Engineer: The target is a glycosyltransferase family 2 protein from the Bacillus subtilis group, possibly a single domain of it: MYKPCDKKTIVSFTMVKNEADIIEVFIRYNLKFLDHMFISINRPNDETRTILQNLLNEGLPITLWEDDDPSFEQNKKTTEAYHKISKEFNFDAIIFWTPMSLYMEI

The starting nanobody, numbered sequentially along the chain, is: QVQLQESGGGLVQAGGSLRLSCAASGSVSSDNTMTWYRQAPGKQREWVATMTRSGRINYASSVEGRFTLSRDNAKNTVYLQMNSLKPEDTAVYYCNLYQDDGTYWGQGTQVTVSS

A model of the two together, with the target as the first chain:
């Protein structure tokens, strides 16, 4: 007999560009409440990519991919990310955030 | 502190099966995420399968339908049952545990699939 788990698997998707000063704190804080974070990296020119790669190599439950498209098509890119994540990962809920919006929700 | 020990690797012919184990000892939280990764020579480490803190199981598309992740909570051990093995599954398989006090890695177990 199947019984649903009491806990929910909650994931997030975030698009980032130049967020080197806050991205590590953002990820470590969110992973206290999330099971996995998916991060799209859009052509940064600061240390954002390096910091994210170091967190991945540390073994944090995150997935990174590169977005080389210079256009800012947030709705389209978010929809594509949702489809990609839904095909590859089982979750109960997905949250779409920017690093700025997390700090405002406290 | 948590220590992870992988076992069960070896040499197997294509189409065969292996069962990997990852035993966790020390201060293991009941709220942890356990993940298998693999790394072939000259390639980046590849995600294989994850059991989340809520008990949901996720597989990489390259192994879905062939690999099965399971857990024995009494032994703090996860198992990766690998069936229908292919030469491209050849890699060192690593166990990772993520919990509130940090992340932990095992030292890896070699899986070699001959054609």
């Amino acid at each position: 007999m199947y019984k649903p788990c009491d806990k929910k698997t909650i994931v997030s998707f975030t698009m980032v560009k130049n967020e080197a000063d806050i991205i590590e704190v953002f990820i470590r804080y969110n992973l206290k409440f999330l099971d996995h974070m998916f991060i799209s990296i859009n052509r940064p020119n600061d240390e954002t990519r390096t910091i994210l790669q170091n967190l991945l190599n540390e073994g944090l439950p995150i997935t990174l991919w590169e977005d080389d498209d210079p256009s800012f098509e947030q709705n389209k890119k978010t929809t594509e990310a949702y489809h990609k994540i839904s095909k590859e990962f089982n979750f109960d809920a997905i949250i779409f955030w920017t690093p700025m919006s997390l700090y405002m929700e406290i | 502190q948590v220590q992870l020990q992988e076992s069960g690797g070896g040499l197997v012919q294509a189409g065969g099966s292996l069962r990997l184990s990852c035993a966790a000892s020390g201060s293991v939280s009941s709220d942890n995420t356990m993940t298998w990764y693999r790394q072939a020579p000259g390639k980046q480490r590849e995600w294989v399968a994850t059991m989340t803190r809520s008990g949901r199981i996720n597989y990489a598309s390259s192994v879905e339908g062939r690999f099965t992740l399971s857990r024995d909570n009494a032994k703090n051990t996860v198992y990766l049952q690998m069936n229908s093995l292919k030469p491209e599954d050849t890699a060192v398989y690593y166990c990772n545990l993520y919990q509130d006090d940090g992340t932990y890695w095992g030292q890896g177990t070699q899986v070699t699939v001959s054609s």

Analyst: All structures and effects here come from computational prediction, not measurement, so real binding may differ.

Engineer: What does D31P/S54L do?

Analyst: It is predicted to weaken binding. In the parent sequence, Asp31 in CDR1 forms a salt bridge with target Lys7, while Ser54 in CDR2 rests against target Lys7 and Lys8 and hydrogen-bonds to Thr9. Proline has no charge and leucine no hydroxyl, so either loss could matter. The mutant has no reliable placement on the target.

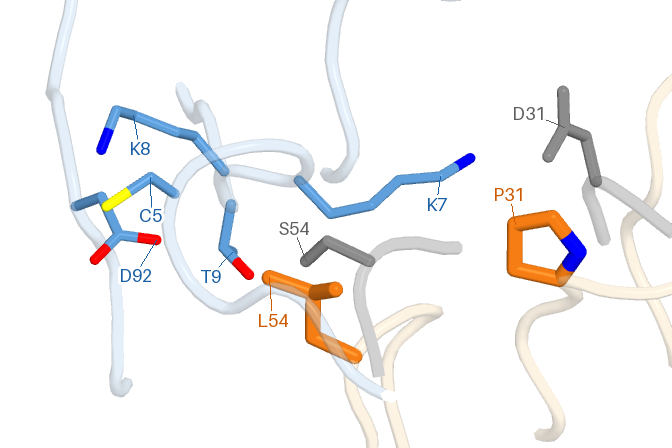
D31P and S54L near target Lys7, Lys8 and Thr9, with old side chains gray, new ones orange and target residues blue. Only one of the repeated predictions is pictured each time, with dashes for its possible hydrogen bonds; a bond that most other predictions lack is treated as absent in the text.

Engineer: How about R56N/N96Y?

Analyst: This pair is also expected to weaken binding. The binder's Arg56, in CDR2, lies against target Thr9 and Asn90 and pairs with Asp92; asparagine is neutral and may be too short to reach. In CDR3, Asn96 only grazes target Gly59, and tyrosine adds considerable bulk there. Without a dependable pose, both explanations are tentative.

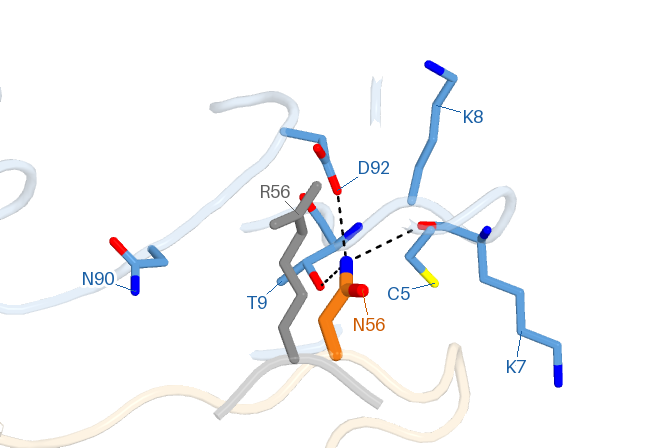
R56N beside target Thr9, Asn90 and Asp92.

Engineer: And T52K/R53Q, both in CDR2?

Analyst: Predicted binding weakens, and the docking is uncertain. The parent's Thr52 hydrogen-bonds to target Thr9. Its Arg53 forms a salt bridge with target Asp35 and hydrogen-bonds to the backbone of Leu31 and Leu34. Glutamine cannot keep that charge pairing, and a long, charged lysine may substitute poorly for threonine.

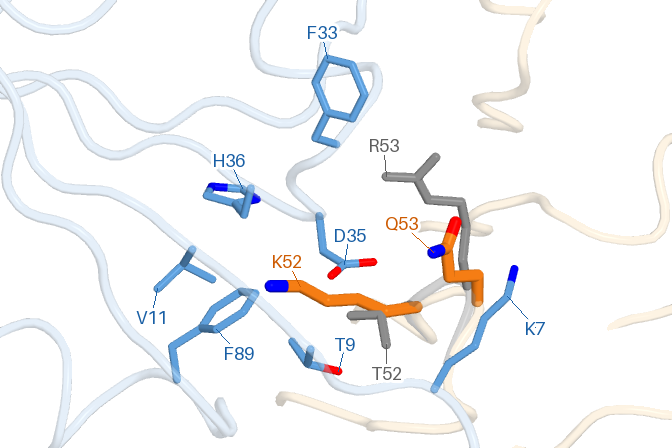
T52K and R53Q overlaid on the parent's pose, near target Thr9, Asp35 and His36.

Engineer: What if the substitutions are aromatic, R53F/S54Y?

Analyst: They are predicted to weaken binding. Phenylalanine offers nothing polar to target Asp35 or the nearby backbone. Tyrosine has a hydroxyl, but holds it much farther out than serine does, probably too far for the same bond to target Thr9. No clear binding mode emerges.

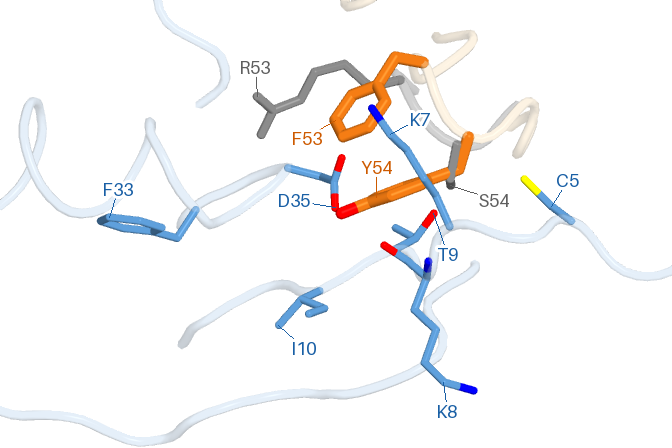
R53F and S54Y superimposed on the parent's pose, with target Lys7, Thr9 and Asp35.

Engineer: How does D31T/N96F fare?

Analyst: Weaker binding is the prediction, with no settled pose. Threonine gives up the charge that pairs with target Lys7, and phenylalanine puts a ring near target Gly59. Lost attraction and crowding are both plausible, and this mutant cannot separate them.

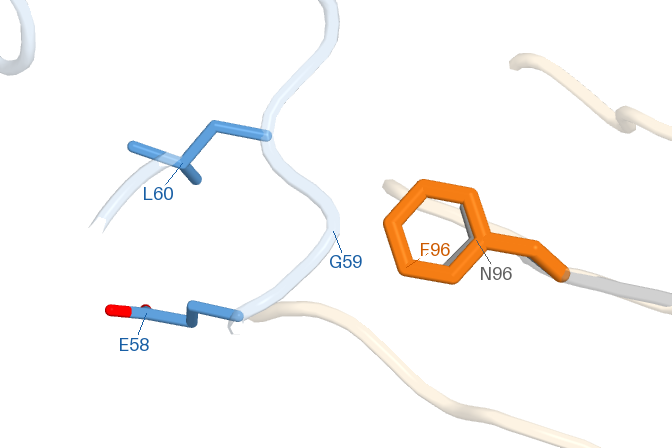
N96F laid onto the parent's pose, near target Glu58, Gly59 and Leu60.

Engineer: What happens with N58H/Y98F?

Analyst: The pair is predicted to weaken binding. The binder's Asn58, in CDR2, contacts target Phe89 and Asn90 and hydrogen-bonds to the latter's backbone, a geometry histidine may not reproduce. Tyr98 in CDR3 covers a hydrophobic patch of target Leu31, Leu60 and Pro61. Phenylalanine keeps the ring, so those contacts suggest no obvious penalty, but the mutant cannot be placed reliably enough to check.

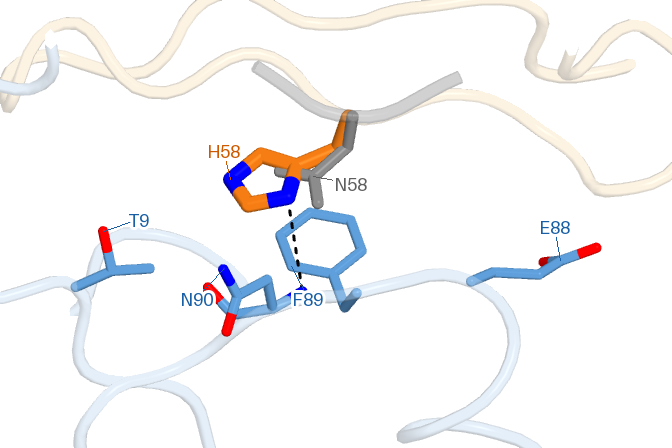
N58H next to target Glu88, Phe89 and Asn90.

Engineer: And R53S/Y98M?

Analyst: Binding is expected to weaken. Serine lacks arginine's reach and charge toward target Asp35. Methionine is still hydrophobic, but its flexible chain may cover target Leu60 and Pro61 less well than a flat ring. The mutant's position is unresolved.

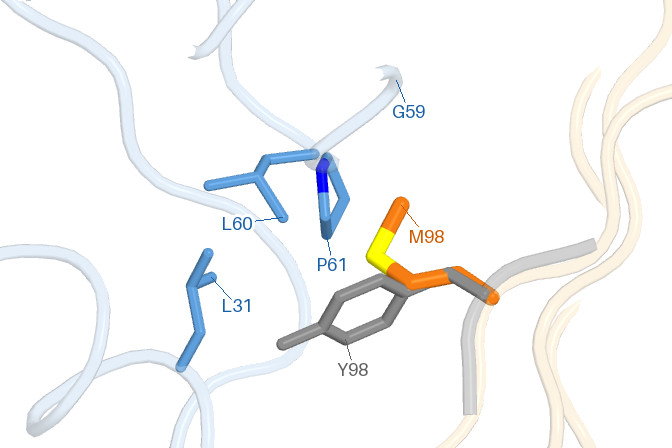
Y98M overlaid on the parent's pose, with target Leu31, Leu60 and Pro61.

Engineer: What about R53L/S54T?

Analyst: This too is predicted to weaken binding, and it gives no trustworthy pose. Threonine preserves a hydroxyl for target Thr9, though it adds a methyl branch. Leucine can make none of Arg53's polar side-chain contacts. Every mutant lacking that arginine so far fares worse, but each carries a second substitution.

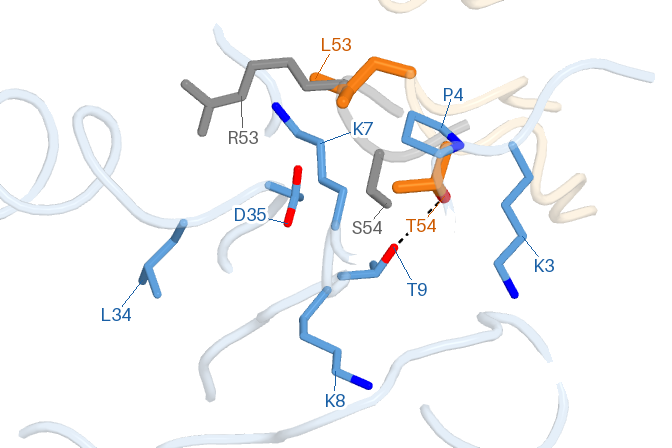
R53L and S54T near target Lys7, Thr9, Leu34 and Asp35.

Engineer: How does S54A/Y98R compare?

Analyst: It is modelled to weaken binding, with its docking again in doubt. Alanine removes the hydroxyl by target Thr9, and arginine brings a charge to the hydrophobic patch around target Leu60. The parent sequence is still the starting one.

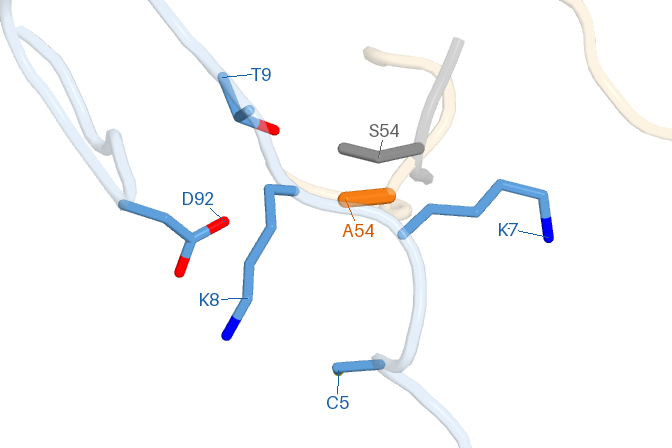
S54A beside target Lys7, Lys8 and Thr9.

Engineer: What does R56Q/D101G do?

Analyst: It is predicted to strengthen binding. Gln56 gives up the salt bridge with target Asp92 but hydrogen-bonds to both Asp92 and Thr9, while still lying against Thr9 and Asn90. A positive charge therefore seems dispensable here, and glutamine reaches farther than the earlier asparagine.

In CDR3, Asp101 has no stable contact, whereas Gly101 brushes target Arg28 and Glu58. Removing an acid near Glu58 may ease repulsion. Either substitution could account for the gain, and both enter the parent sequence.

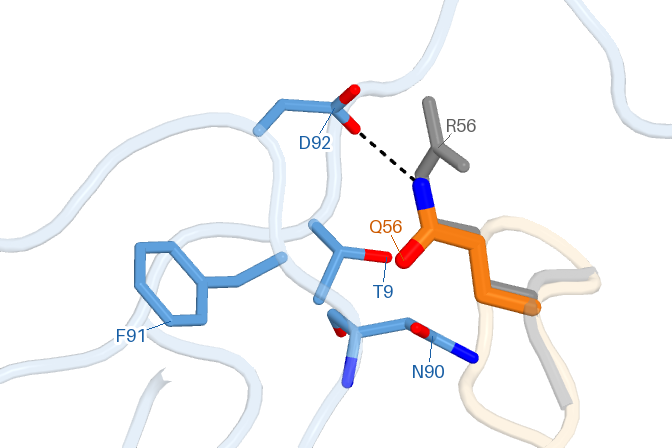
R56Q among target Thr9, Asn90 and Asp92.

Engineer: On that parent, what about G55D/G101F?

Analyst: That is predicted to weaken binding sharply, leaving no credible pose. Gly55 in CDR2 makes no lasting target contact, and Gly101 only slight ones, so lost contacts explain little. Glycine allows backbone turns that other residues resist, and either loop may rely on that freedom.

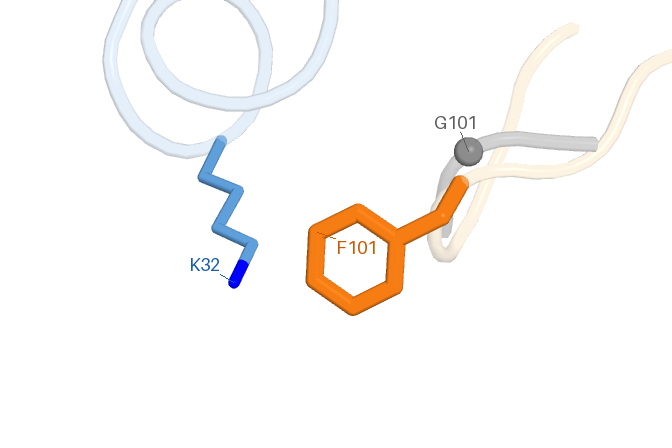
G101F near target Lys32.

Engineer: And D31S/N96R?

Analyst: Predicted binding weakens greatly, and the placement is unreliable. Serine cannot form the salt bridge to target Lys7, and arginine puts a long, charged chain near target Gly59. As with the earlier substitutions at these binder positions, lost charge at 31 or extra bulk at 96 could be responsible.

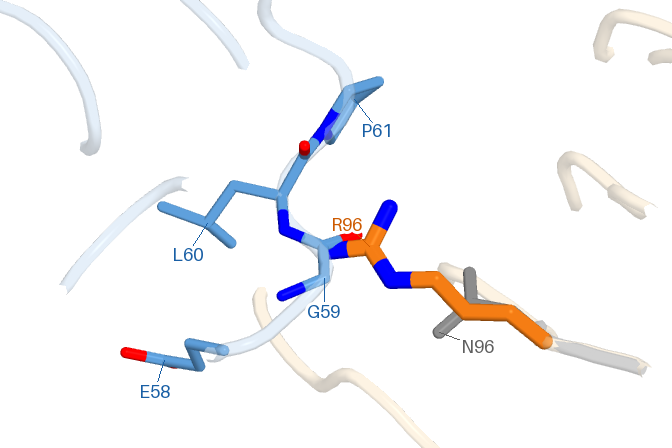
N96R superimposed on the parent's pose, near target Glu58, Gly59 and Leu60.

Engineer: What comes of T52K/I57M?

Analyst: It is expected to weaken binding by a wide margin, with no convincing pose. The binder's Ile57 hydrogen-bonds to target Asn90 through its backbone, which methionine could also do. Lysine replacing Thr52 beside target Thr9 now appears in two poorer mutants, making it a suspect, though it never appears alone.

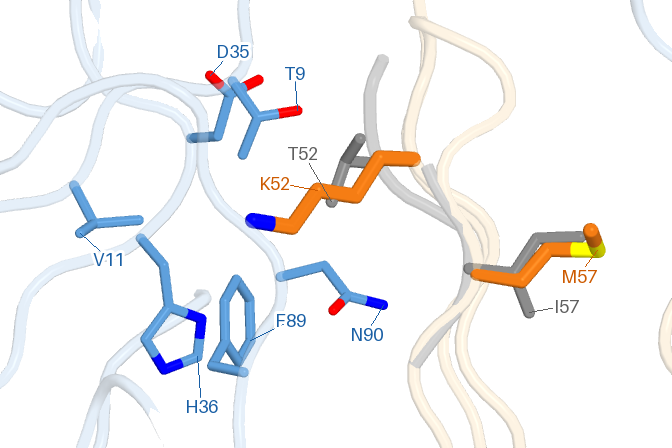
T52K and I57M laid onto the parent's pose, with target Thr9, His36, Phe89 and Asn90.

Engineer: How about N32K/T52F?

Analyst: This pair is predicted to strengthen binding greatly. Phe52 trades threonine's hydrogen bond to target Thr9 for packing against Thr9, Asp35, His36 and Phe89. The site apparently has room for a large side chain, and its aromatic neighbors may suit a ring better than a charged lysine. The gain comes even though the binder's Gln56 loses its bond to target Asp92.

Position 32 in CDR1 has no consistent contact as either asparagine or lysine. The contacts point to Phe52, but an indirect effect of Lys32 remains possible. Both are carried into the parent sequence.

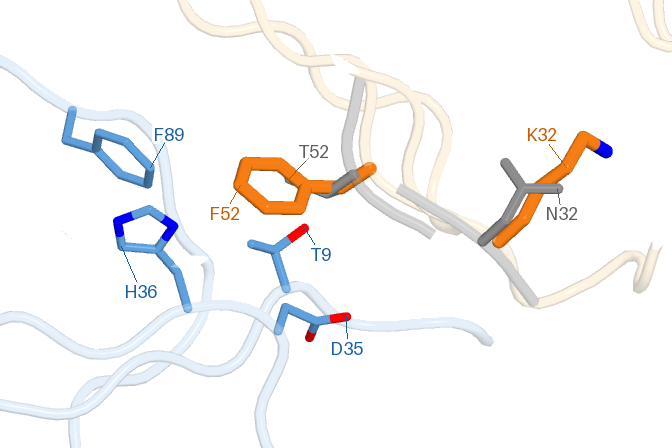
N32K and T52F, shown with target Thr9, Asp35, His36 and Phe89.

Engineer: What does I57V/Y98D do to this parent?

Analyst: It is predicted to weaken binding severely, and no firm pose remains. Valine is a modest change that could keep the backbone bond to target Asn90. Aspartate seems more disruptive, replacing the ring that lies on target Leu60 and Pro61 with a small charged group that is costly to bury.

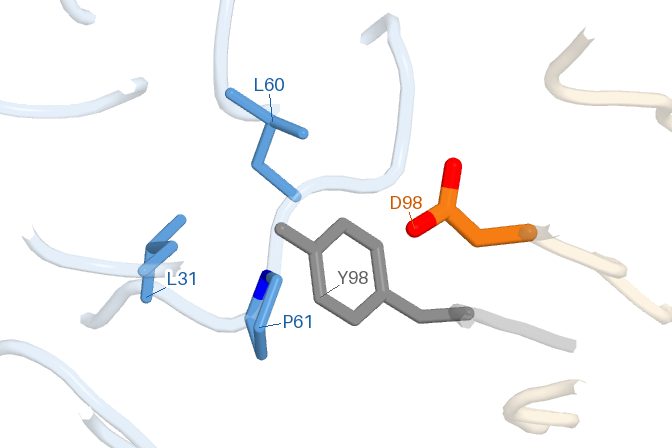
Y98D facing target Leu31, Leu60 and Pro61.

Engineer: And F52L/G102D?

Analyst: Much weaker binding is predicted. Leu52 still touches target Phe89 but loses Thr9, Asp35 and His36, which suggests that the ring's size and shape matter beyond hydrophobicity. Position 102 in CDR3 has no persistent contact before or after, though aspartate could alter the loop.

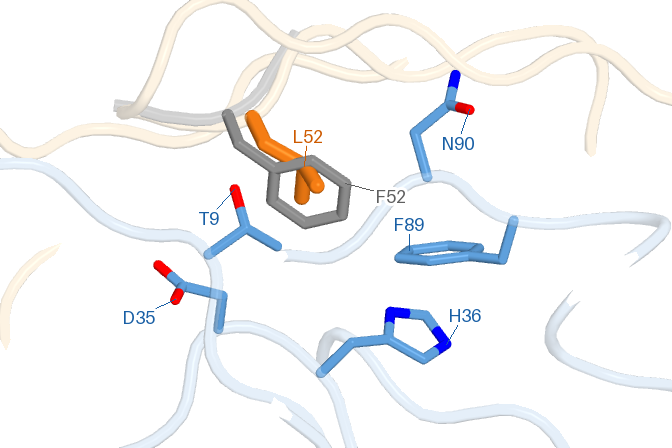
F52L among target Thr9, Asp35, His36 and Phe89.

Engineer: What about Q56R/N58P?

Analyst: It is computed to weaken binding substantially, with the docking left unclear. Arginine displaces the glutamine that bonds to target Thr9, although the starting nanobody accommodates arginine there. Proline removes Asn58's means of hydrogen-bonding to the backbone of target Asn90 and constrains the binder's own backbone, so it seems the likelier cause.

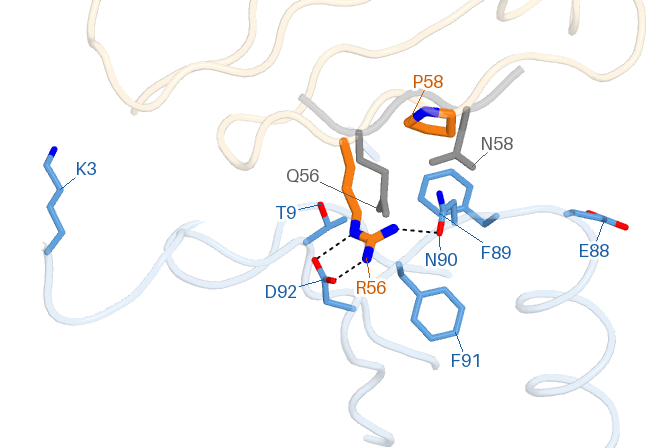
Q56R and N58P near target Thr9, Phe89, Asn90 and Asp92.

Engineer: How does R53H/I57F turn out?

Analyst: It is predicted to weaken binding. His53 contacts target Lys7 and hydrogen-bonds to Asp35 and the backbone of Lys8, while Phe57 keeps the backbone bond to target Asn90. Histidine is mostly neutral, however, and its new contacts may not make up for arginine's salt bridge with Asp35. The bulk of Phe57 could also contribute.

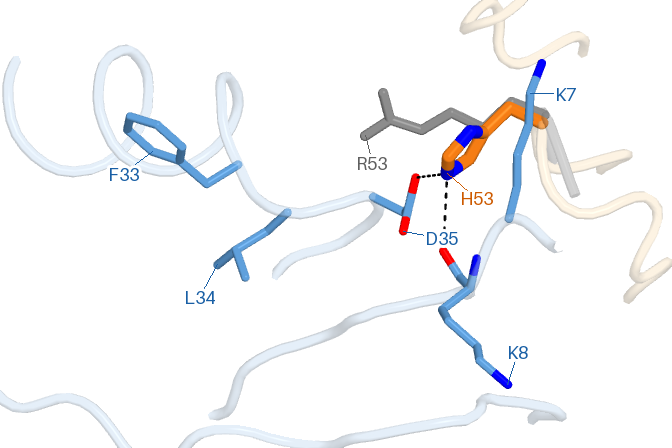
R53H beside target Lys7, Lys8 and Asp35.

Engineer: Which design is best overall?

Analyst: The one carrying N32K/T52F/R56Q/D101G. It is predicted to bind far more strongly than the start, with moderate confidence in its interface: QVQLQESGGGLVQAGGSLRLSCAASGSVSSDKTMTWYRQAPGKQREWVATMFRSGQINYASSVEGRFTLSRDNAKNTVYLQMNSLKPEDTAVYYCNLYQDGGTYWGQGTQVTVSS

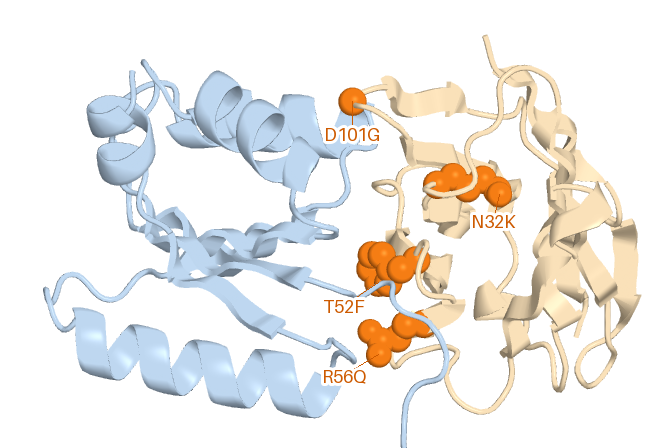
The whole final complex, with the target pale blue, the binder pale orange and side chains that differ from the start as orange spheres.

Engineer: What does this target want from a binder?

Analyst: The predictions favor a CDR2 that combines an aromatic ring with well-placed polar groups. Phe52 fits among target Thr9, Asp35, His36 and Phe89, and Arg53 supplies a positive charge for target Asp35. A small hydroxyl at 54 and an amide at 56 bond to target Thr9, while Asn58 and the backbone of Ile57 hold target Asn90.

Outside CDR2, they favor an acid at 31 for target Lys7 and tyrosine at 98 over target Leu60 and Pro61. The binder's Thr103 and framework Trp105 bond to the backbone of target Glu58, and framework Arg45 and Trp47 meet target Asn57 and Phe89 respectively, though none of these binder residues is varied.

The modelled results argue against lysine or leucine at 52, losing the charge at 31 or 53, proline at 58, bulk at 96, charge at 98, and replacing the glycines at 55 and 101. Because the substitutions all come in pairs, each single-position preference remains an inference.